Editing a nanobody against a Bro-N domain-containing protein

The target is a Bro-N domain-containing protein from Bacteroidaceae.

Target sequence: MVRKGFFEIEPAPGKPEGISVRIEPGADGDVWMTVNDIVKAYGVFYQTVRAGLKALKKSGDFDEYRDVKIERFTYKGKTCSIELYNLRIVIALGFKMNGLTCQRFRKWVASRLAESYQRKPSALFLYMGKDTFIS

Starting nanobody sequence: EVQLVESGGGLVQPGGSLRLSCAASGYTDSIYEMGWYRQAPGKGREFVAAISRSGSTLYADSVKGRFTISRDNSKNTVYLQMNSLRAEDTAVYYCAAFSIYDPPGFYWGQGTQVTVSS

The predicted pose of the binder on its target:
Amino acid sequence: MVRKGFFEIEPAPGKPEGISVRIEPGADGDVWMTVNDIVKAYGVFYQTVRAGLKALKKSGDFDEYRDVKIERFTYKGKTCSIELYNLRIVIALGFKMNGLTCQRFRKWVASRLAESYQRKPSALFLYMGKDTFIS
Amino acid sequence: EVQLVESGGGLVQPGGSLRLSCAASGYTDSIYEMGWYRQAPGKGREFVAAISRSGSTLYADSVKGRFTISRDNSKNTVYLQMNSLRAEDTAVYYCAAFSIYDPPGFYWGQGTQVTVSS
């Protein structure tokens, strides 16, 4: 069985955002999740995830070639398939869907991005540098 | 595994009411949400309503204000109260349960026919 990775959000009352987020890449360095897996991760209704995926496709934030994998199998003589969504889509869904866990996840992501800039002052100067004169 | 048995379907006039029931058995402790889907002849299965373990509800736009999903105290039986029925509500109604373990995924009942006809 090919390892698909893991994306999990757990309550963490002692953390600033109230959650801890665990991301473990699979065999190809990405994370691949079914709609069922995404439901479990965010604690939302199944149909909420389906609506979020539709919204991402409509808005153009959804690249079916890159972000979706189809696993095919045979069941009772018929070819069946299941769609898997990569980490980029899973994260994007957290920003499209309503729910307490989604809200906390969005805050968690924003904090991590802001912290990466604050911890790399020379990267900040490089980001500013081409049109900015700093001495 | 989870088994689901629906009941309460039947023939009803437009504007009438029906109440569907779905009893879950087996590994019910892992059920995360239960709900109803429906399938008209020649069409795909469509979402109707869902209820979470905590009692939160979600409805398809086509049934809001007319249908009410609820569950009993054991949380192993869900109900769909269908009011103000219309011809387009005619379908086989399937109970569904989403389980997070043993094995994870959707479990389906065998369906109960609802026919709205004068």
């Amino acid at each position: 069985m090919v390892r698909k990775g893991f994306f999990e959000i757990e309550p963490a009352p002692g953390k600033p955002e109230g959650i801890s987020v665990r991301i473990e890449p699979g065999a190809d360095g990405d994370v691949w999740m079914t709609v069922n897996d995404i439901v479990k991760a965010y604690g939302v209704f199944y149909q909420t995830v389906r609506a979020g995926l539709k919204a991402l496709k409509k808005s153009g934030d959804f690249d079916e070639y890159r972000d979706v994998k189809i696993e095919r199998f045979t069941y009772k003589g018929k070819t069946c398939s299941i769609e898997l969504y990569n980490l980029r889509i899973v994260i994007a869904l957290g920003f499209k869907m309503n729910g307490l866990t989604c809200q906390r996840f969005r805050k968690w992501v924003a904090s991590r991005l802001a912290e990466s800039y604050q911890r790399k002052p020379s990267a900040l100067f490089l980001y500013m540098g081409k049109d900015t004169f700093i001495s | 595994e989870v088994q689901l048995v629906e009941s309460g379907g039947g023939l009803v006039q437009p504007g009438g009411s029906l109440r569907l029931s779905c009893a879950a058995s087996g590994y019910t402790d892992s059920i995360y949400e239960m709900g109803w889907y429906r399938q008209a002849p020649g069409k795909g299965r469509e979402f109707v309503a869902a209820i979470s373990r905590s009692g939160s509800t979600l409805y398809a736009d086509s049934v809001k204000g007319r249908f009410t999903i609820s569950r009993d105290n054991s949380k192993n039986t869900v109900y769909l109260q269908m009011n103000s029925l219309r011809a387009e509500d005619t379908a086989v109604y399937y109970c569904a349960a989403f389980s997070i373990y043993d094995p994870p995924g959707f479990y389906w009942g065998q369906g109960t026919q609802v026919t709205v006809s004068s």

All structures and effects on binding described here are computed predictions, not measurements.

1. Does binding to the target get better or worse with the nanobody edit S52->T? Worse, the prediction says. In the starting design, S52 in CDR2 lies against the target's F45, an aromatic loop residue. Threonine keeps the hydroxyl but adds a methyl group close to the backbone, which may crowd that ring. The variant cannot be placed reliably on the target, so this is an inference from the old contact. The starting design remains the running best.

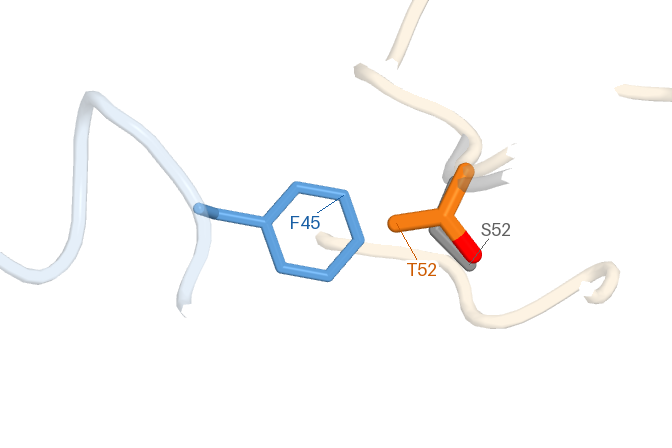
S52->T beside target F45, with the variant laid onto the earlier design's pose; in the close-ups the old side chain is gray, the new one orange and target residues blue. In every panel, a dashed line is a polar contact in that particular model; only those that persist from model to model count as bonds in the text.

2. What does A50->W do to the interaction with the target? It is predicted to loosen it. The binder's A50, also in CDR2, meets target F45 with just a methyl group. Tryptophan could in principle stack with a phenylalanine, but it needs far more room, and no dependable binding geometry emerges. The space probably suits a small residue, and alanine stays.

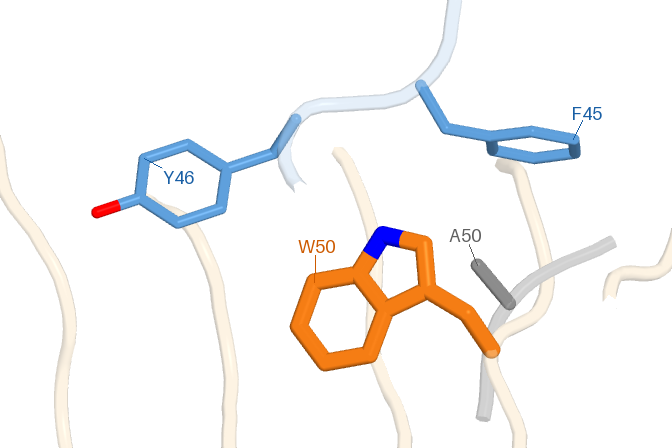
A50->W, with target F45 and Y46.

3. In which direction does S52->F push binding? Downward, according to the prediction. A phenyl ring replaces the small serine that touches target F45, and the modelled complex becomes uncertain. Since both threonine and phenylalanine lose to serine, limited room is a reasonable explanation. The running best keeps S52.

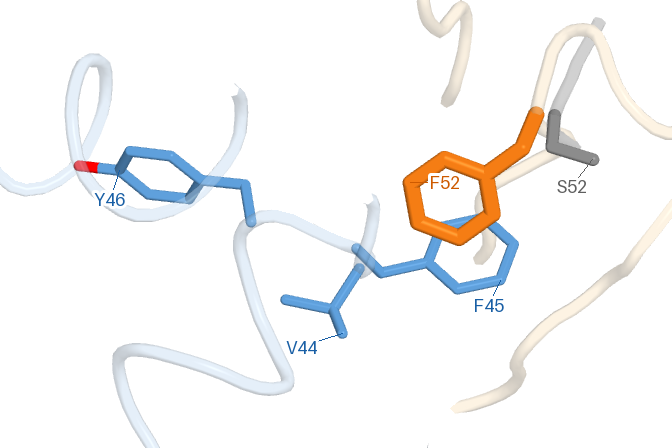
S52->F laid onto the earlier design's pose, with target V44, F45 and Y46.

4. Which way does Y32->V shift affinity for the target? Predicted affinity drops. The binder's Y32, in CDR1, rests against target V39 and G43 and hydrogen-bonds to the backbone of target G43 and V44. Valine has neither the reach of tyrosine nor a polar group, so it probably cannot replace those contacts, although its own placement is unresolved. The edit is dropped.

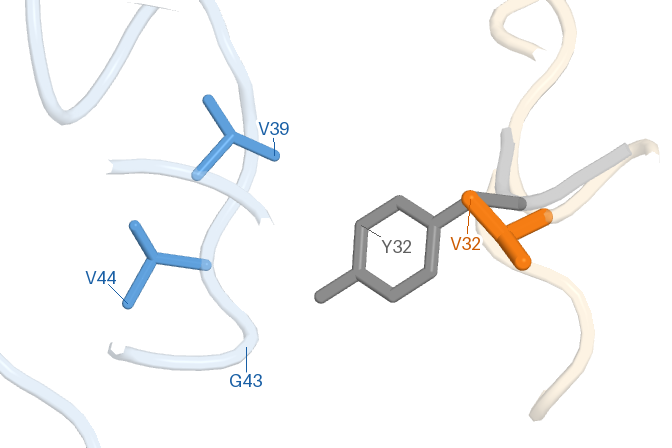
Y32->V laid onto the earlier design's pose, with target V39, G43 and V44.

5. Is binding better or worse with L58->F? It is expected to be worse. The binder's L58, in CDR2, contacts target F45 and Q47. Phenylalanine is hydrophobic too, but larger and flatter, and the variant has no trustworthy position on the target. This suggests that shape matters here as well as hydrophobicity. Leucine is retained.

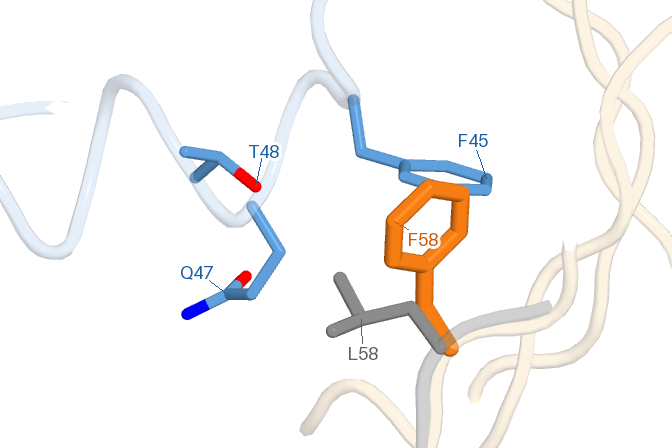
L58->F laid onto the earlier design's pose, with target F45, Q47 and T48.

6. What do F98->W and G105->K together do to the interaction? They weaken it in the prediction. Both sit in the binder's CDR3, where F98 lies against N36 and V39 on a target helix and G105 makes no lasting contact. The new contacts cannot be read with confidence. Tryptophan may be too bulky, or losing glycine may restrict the loop, but this round cannot separate the two. Neither edit is kept.

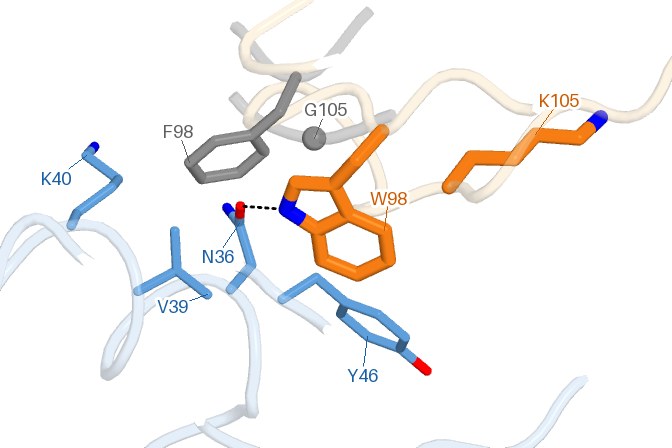
F98->W and G105->K, with target N36, V39, K40 and Y46.

7. In which direction does Y101->N move binding? Upward, and by a large predicted margin. The binder's Y101, in CDR3, has no consistent contact with the target, and the new asparagine only grazes target K40. So faint a contact does not explain the gain. Perhaps the smaller residue lets the loop settle more favorably. This variant becomes the running best.

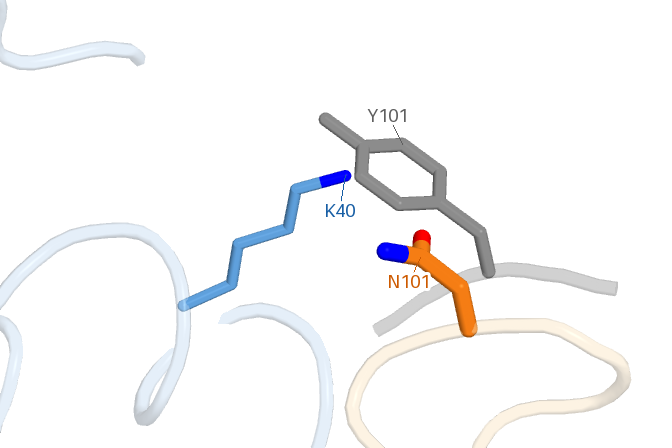
Y101->N, with target K40.

8. How does S56->N shift affinity for the target? In neither direction; computed affinity is about the same. The binder's S56, in CDR2, touches target F45, whereas asparagine only brushes it. That contact seems to contribute little, since it can thin out with no evident cost. The running best keeps serine.

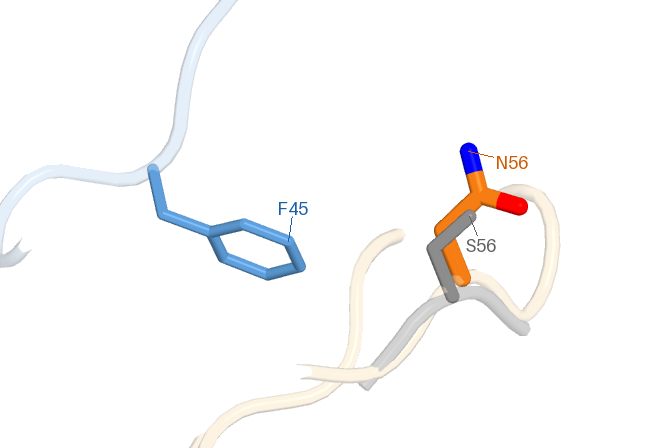
S56->N, with target F45.

9. Does binding get better or worse with Y32->F and L58->D together? Much worse, by prediction. In the running best, Y32 contacts target V39, G43 and V44 and hydrogen-bonds to the backbone of the last two, while L58 leans on target F45. Phenylalanine removes the tyrosine hydroxyl, and aspartate would put a charge beside a nonpolar ring. Either could be costly, but the variant yields no reliable complex and the loss cannot be assigned to one edit. Both are discarded.

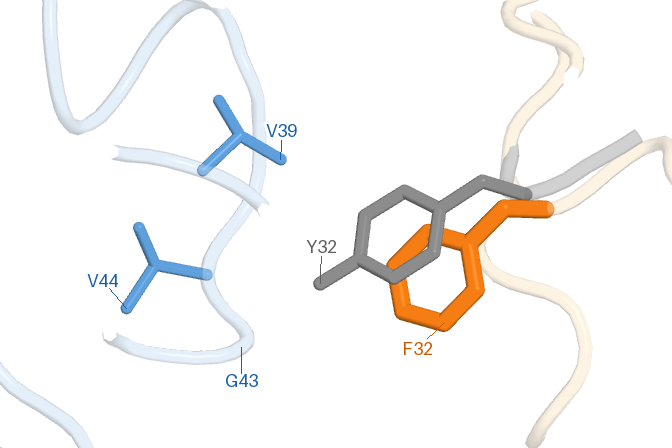
Y32->F laid onto the earlier design's pose, with target V39, G43 and V44.

10. What does I100->V do to the interaction? It loosens the modelled interaction greatly. The binder's I100, in CDR3, sits against target K40, whose long side chain offers a nonpolar stretch below its charged tip. Valine is one carbon smaller and still touches that lysine, so the contacts do not account for so large a loss. Isoleucine stays.

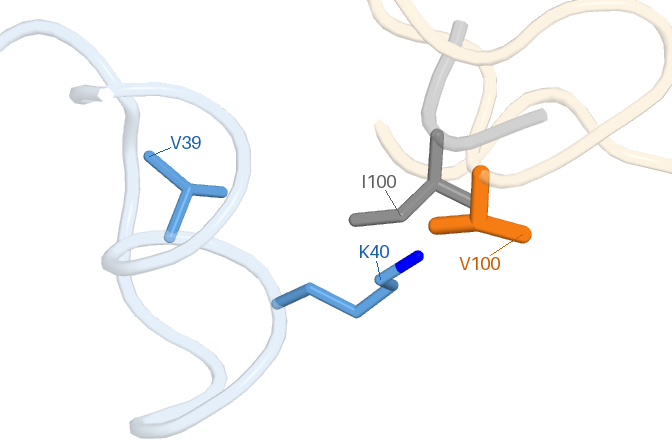
I100->V, with target V39 and K40.

11. Which way does F98->Y push binding? Strongly upward, in the prediction. The binder's F98 contacts target N36, V39 and Y46. Tyrosine stays against Y46 and forms a hydrogen bond with N36, though the close packing with N36 and V39 drops away. The backbone of binder I100 also gains a hydrogen bond to target N36. The likely advantage is that tyrosine preserves the ring while adding a hydroxyl, a good partner for an asparagine amide. The edit joins Y101->N in the running best.

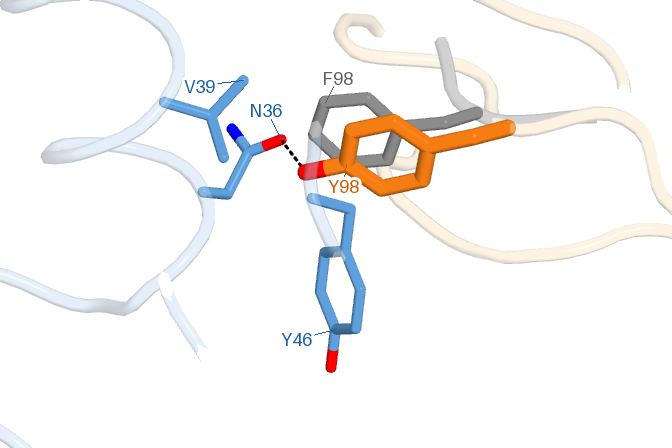
F98->Y, with target N36, V39 and Y46.

12. In which direction does E33->Q shift affinity? Neither; predicted affinity is essentially unchanged. The binder's E33, in CDR1, lies along target F45 and hydrogen-bonds to the backbone of target Y46. Glutamine, similar in shape but neutral, does both and adds a hydrogen bond to target Q47, while binder P103 comes into contact with target Y75. The negative charge appears dispensable, and extra contacts evidently need not improve a design. The edit is not carried forward.

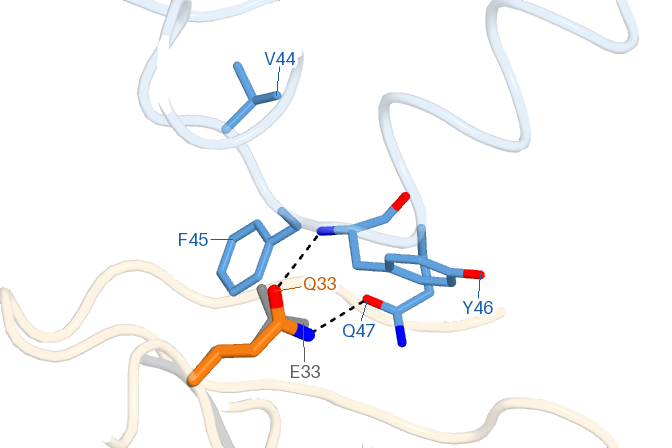
E33->Q, with target V44, F45, Y46 and Q47.

13. Is binding better or worse with S56->E? Neither, as far as the prediction shows. Glutamate touches target F45 as serine does, despite its greater length and its charge. With asparagine also tolerated, binder position 56 probably has room for a polar end to point toward solvent. Serine remains in the running best.

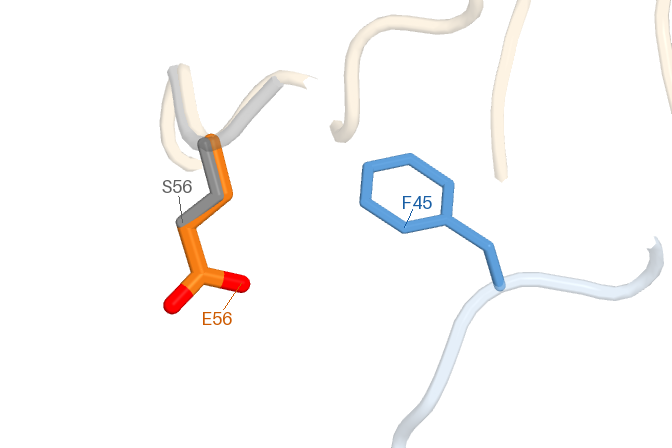
S56->E, with target F45.

14. What happens to the interaction with L58->Q? It is predicted to weaken sharply. The binder's L58 gives target F45 a nonpolar partner, and with a polar amide in its place the nanobody finds no convincing fit. Taken with the loss for phenylalanine and the loss for the pair that included aspartate, this suggests that the site needs both the shape and the hydrophobicity of leucine. The edit is set aside.

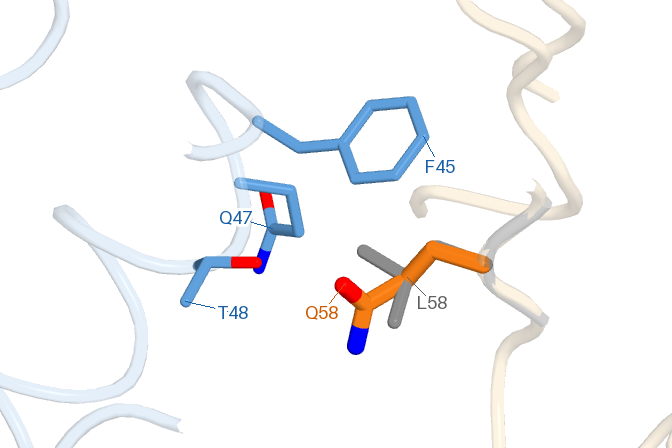
L58->Q laid onto the earlier design's pose, with target F45, Q47 and T48.

15. In which direction do D102->E and P104->L together push binding? Upward, by prediction. In the binder's CDR3, D102 has no stable contact and P104 touches target N36. The longer E102 lies against target Y75 and hydrogen-bonds to it, while its backbone bonds to target N36. L104 meets target Y75 and C80, strand residues that suit a nonpolar side chain. Elsewhere, binder E1 gains a salt bridge with target K76, and binder Y98 settles against target N36 and V39. Broader contact with the strands plausibly helps, though neither edit can be credited alone. Both enter the running best.

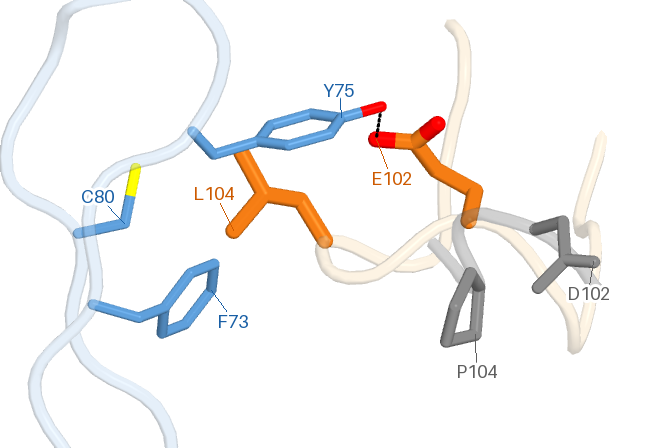
P104->L and D102->E, with the old binder laid onto the new pose beside target F73, Y75 and C80.

16. Which way does I100->T shift affinity? Neither way; affinity is expected to stay about level. The binder's I100 now contacts target N36, V39 and K40, with a backbone hydrogen bond to N36. Threonine keeps V39 and K40 but loses the links to N36. Size alone cannot explain why it is tolerated when the similarly sized valine fares so badly in round 10. The CDR3 edits adopted since then may make the loop less dependent on this position. The running best keeps isoleucine.

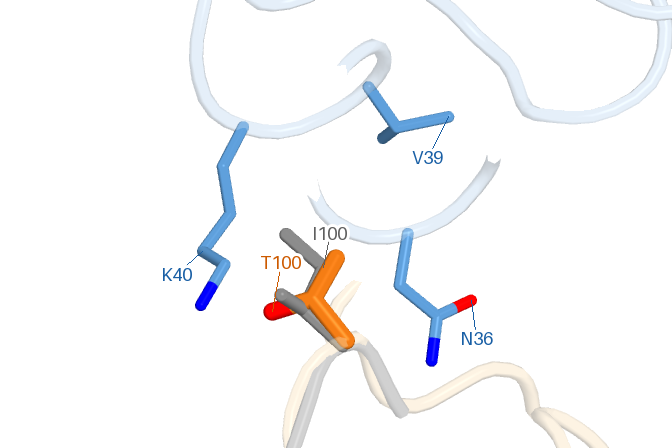
I100->T, with target N36, V39 and K40.

The best design overall is the one from round 15, carrying F98->Y, Y101->N, D102->E and P104->L. It is predicted to bind far better than the starting nanobody, and its interface is modelled with confidence.

Final sequence: EVQLVESGGGLVQPGGSLRLSCAASGYTDSIYEMGWYRQAPGKGREFVAAISRSGSTLYADSVKGRFTISRDNSKNTVYLQMNSLRAEDTAVYYCAAYSINEPLGFYWGQGTQVTVSS

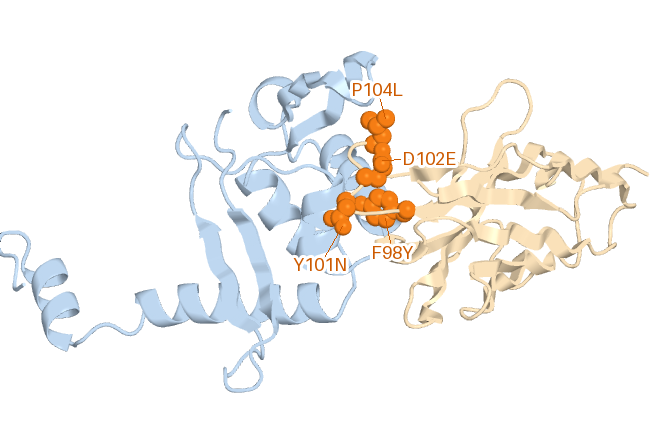
The whole final complex, with the target in pale blue, the binder in pale orange and the side chains that differ from the start as orange spheres.

What this target wants, according to the predictions, begins with a close fit around its F45 loop. They favor small residues at binder positions 50 and 52, leucine at 58, and tyrosine at 32 to reach target V39 and the loop backbone. Binder position 33 accepts glutamate or glutamine, and 56 accepts serine, asparagine or glutamate. The binder's F47 and F106 contact target Q47 and Y46 respectively, but alternatives there are untested.

The predicted gains all come from CDR3, which faces the target helix bearing N36, V39 and K40 and the strands bearing F73, Y75 and C80. Here the predictions favor a binder with tyrosine at 98 to hydrogen-bond to target N36, asparagine over tyrosine at 101, and glutamate at 102 paired with leucine at 104 against target Y75. Isoleucine is the safest choice at binder position 100, with threonine tolerated in the final loop. They weigh against added bulk at binder positions 50 and 52, an aromatic or polar replacement for leucine at 58, giving up tyrosine at 32 and, at least in the earlier loop, valine at 100.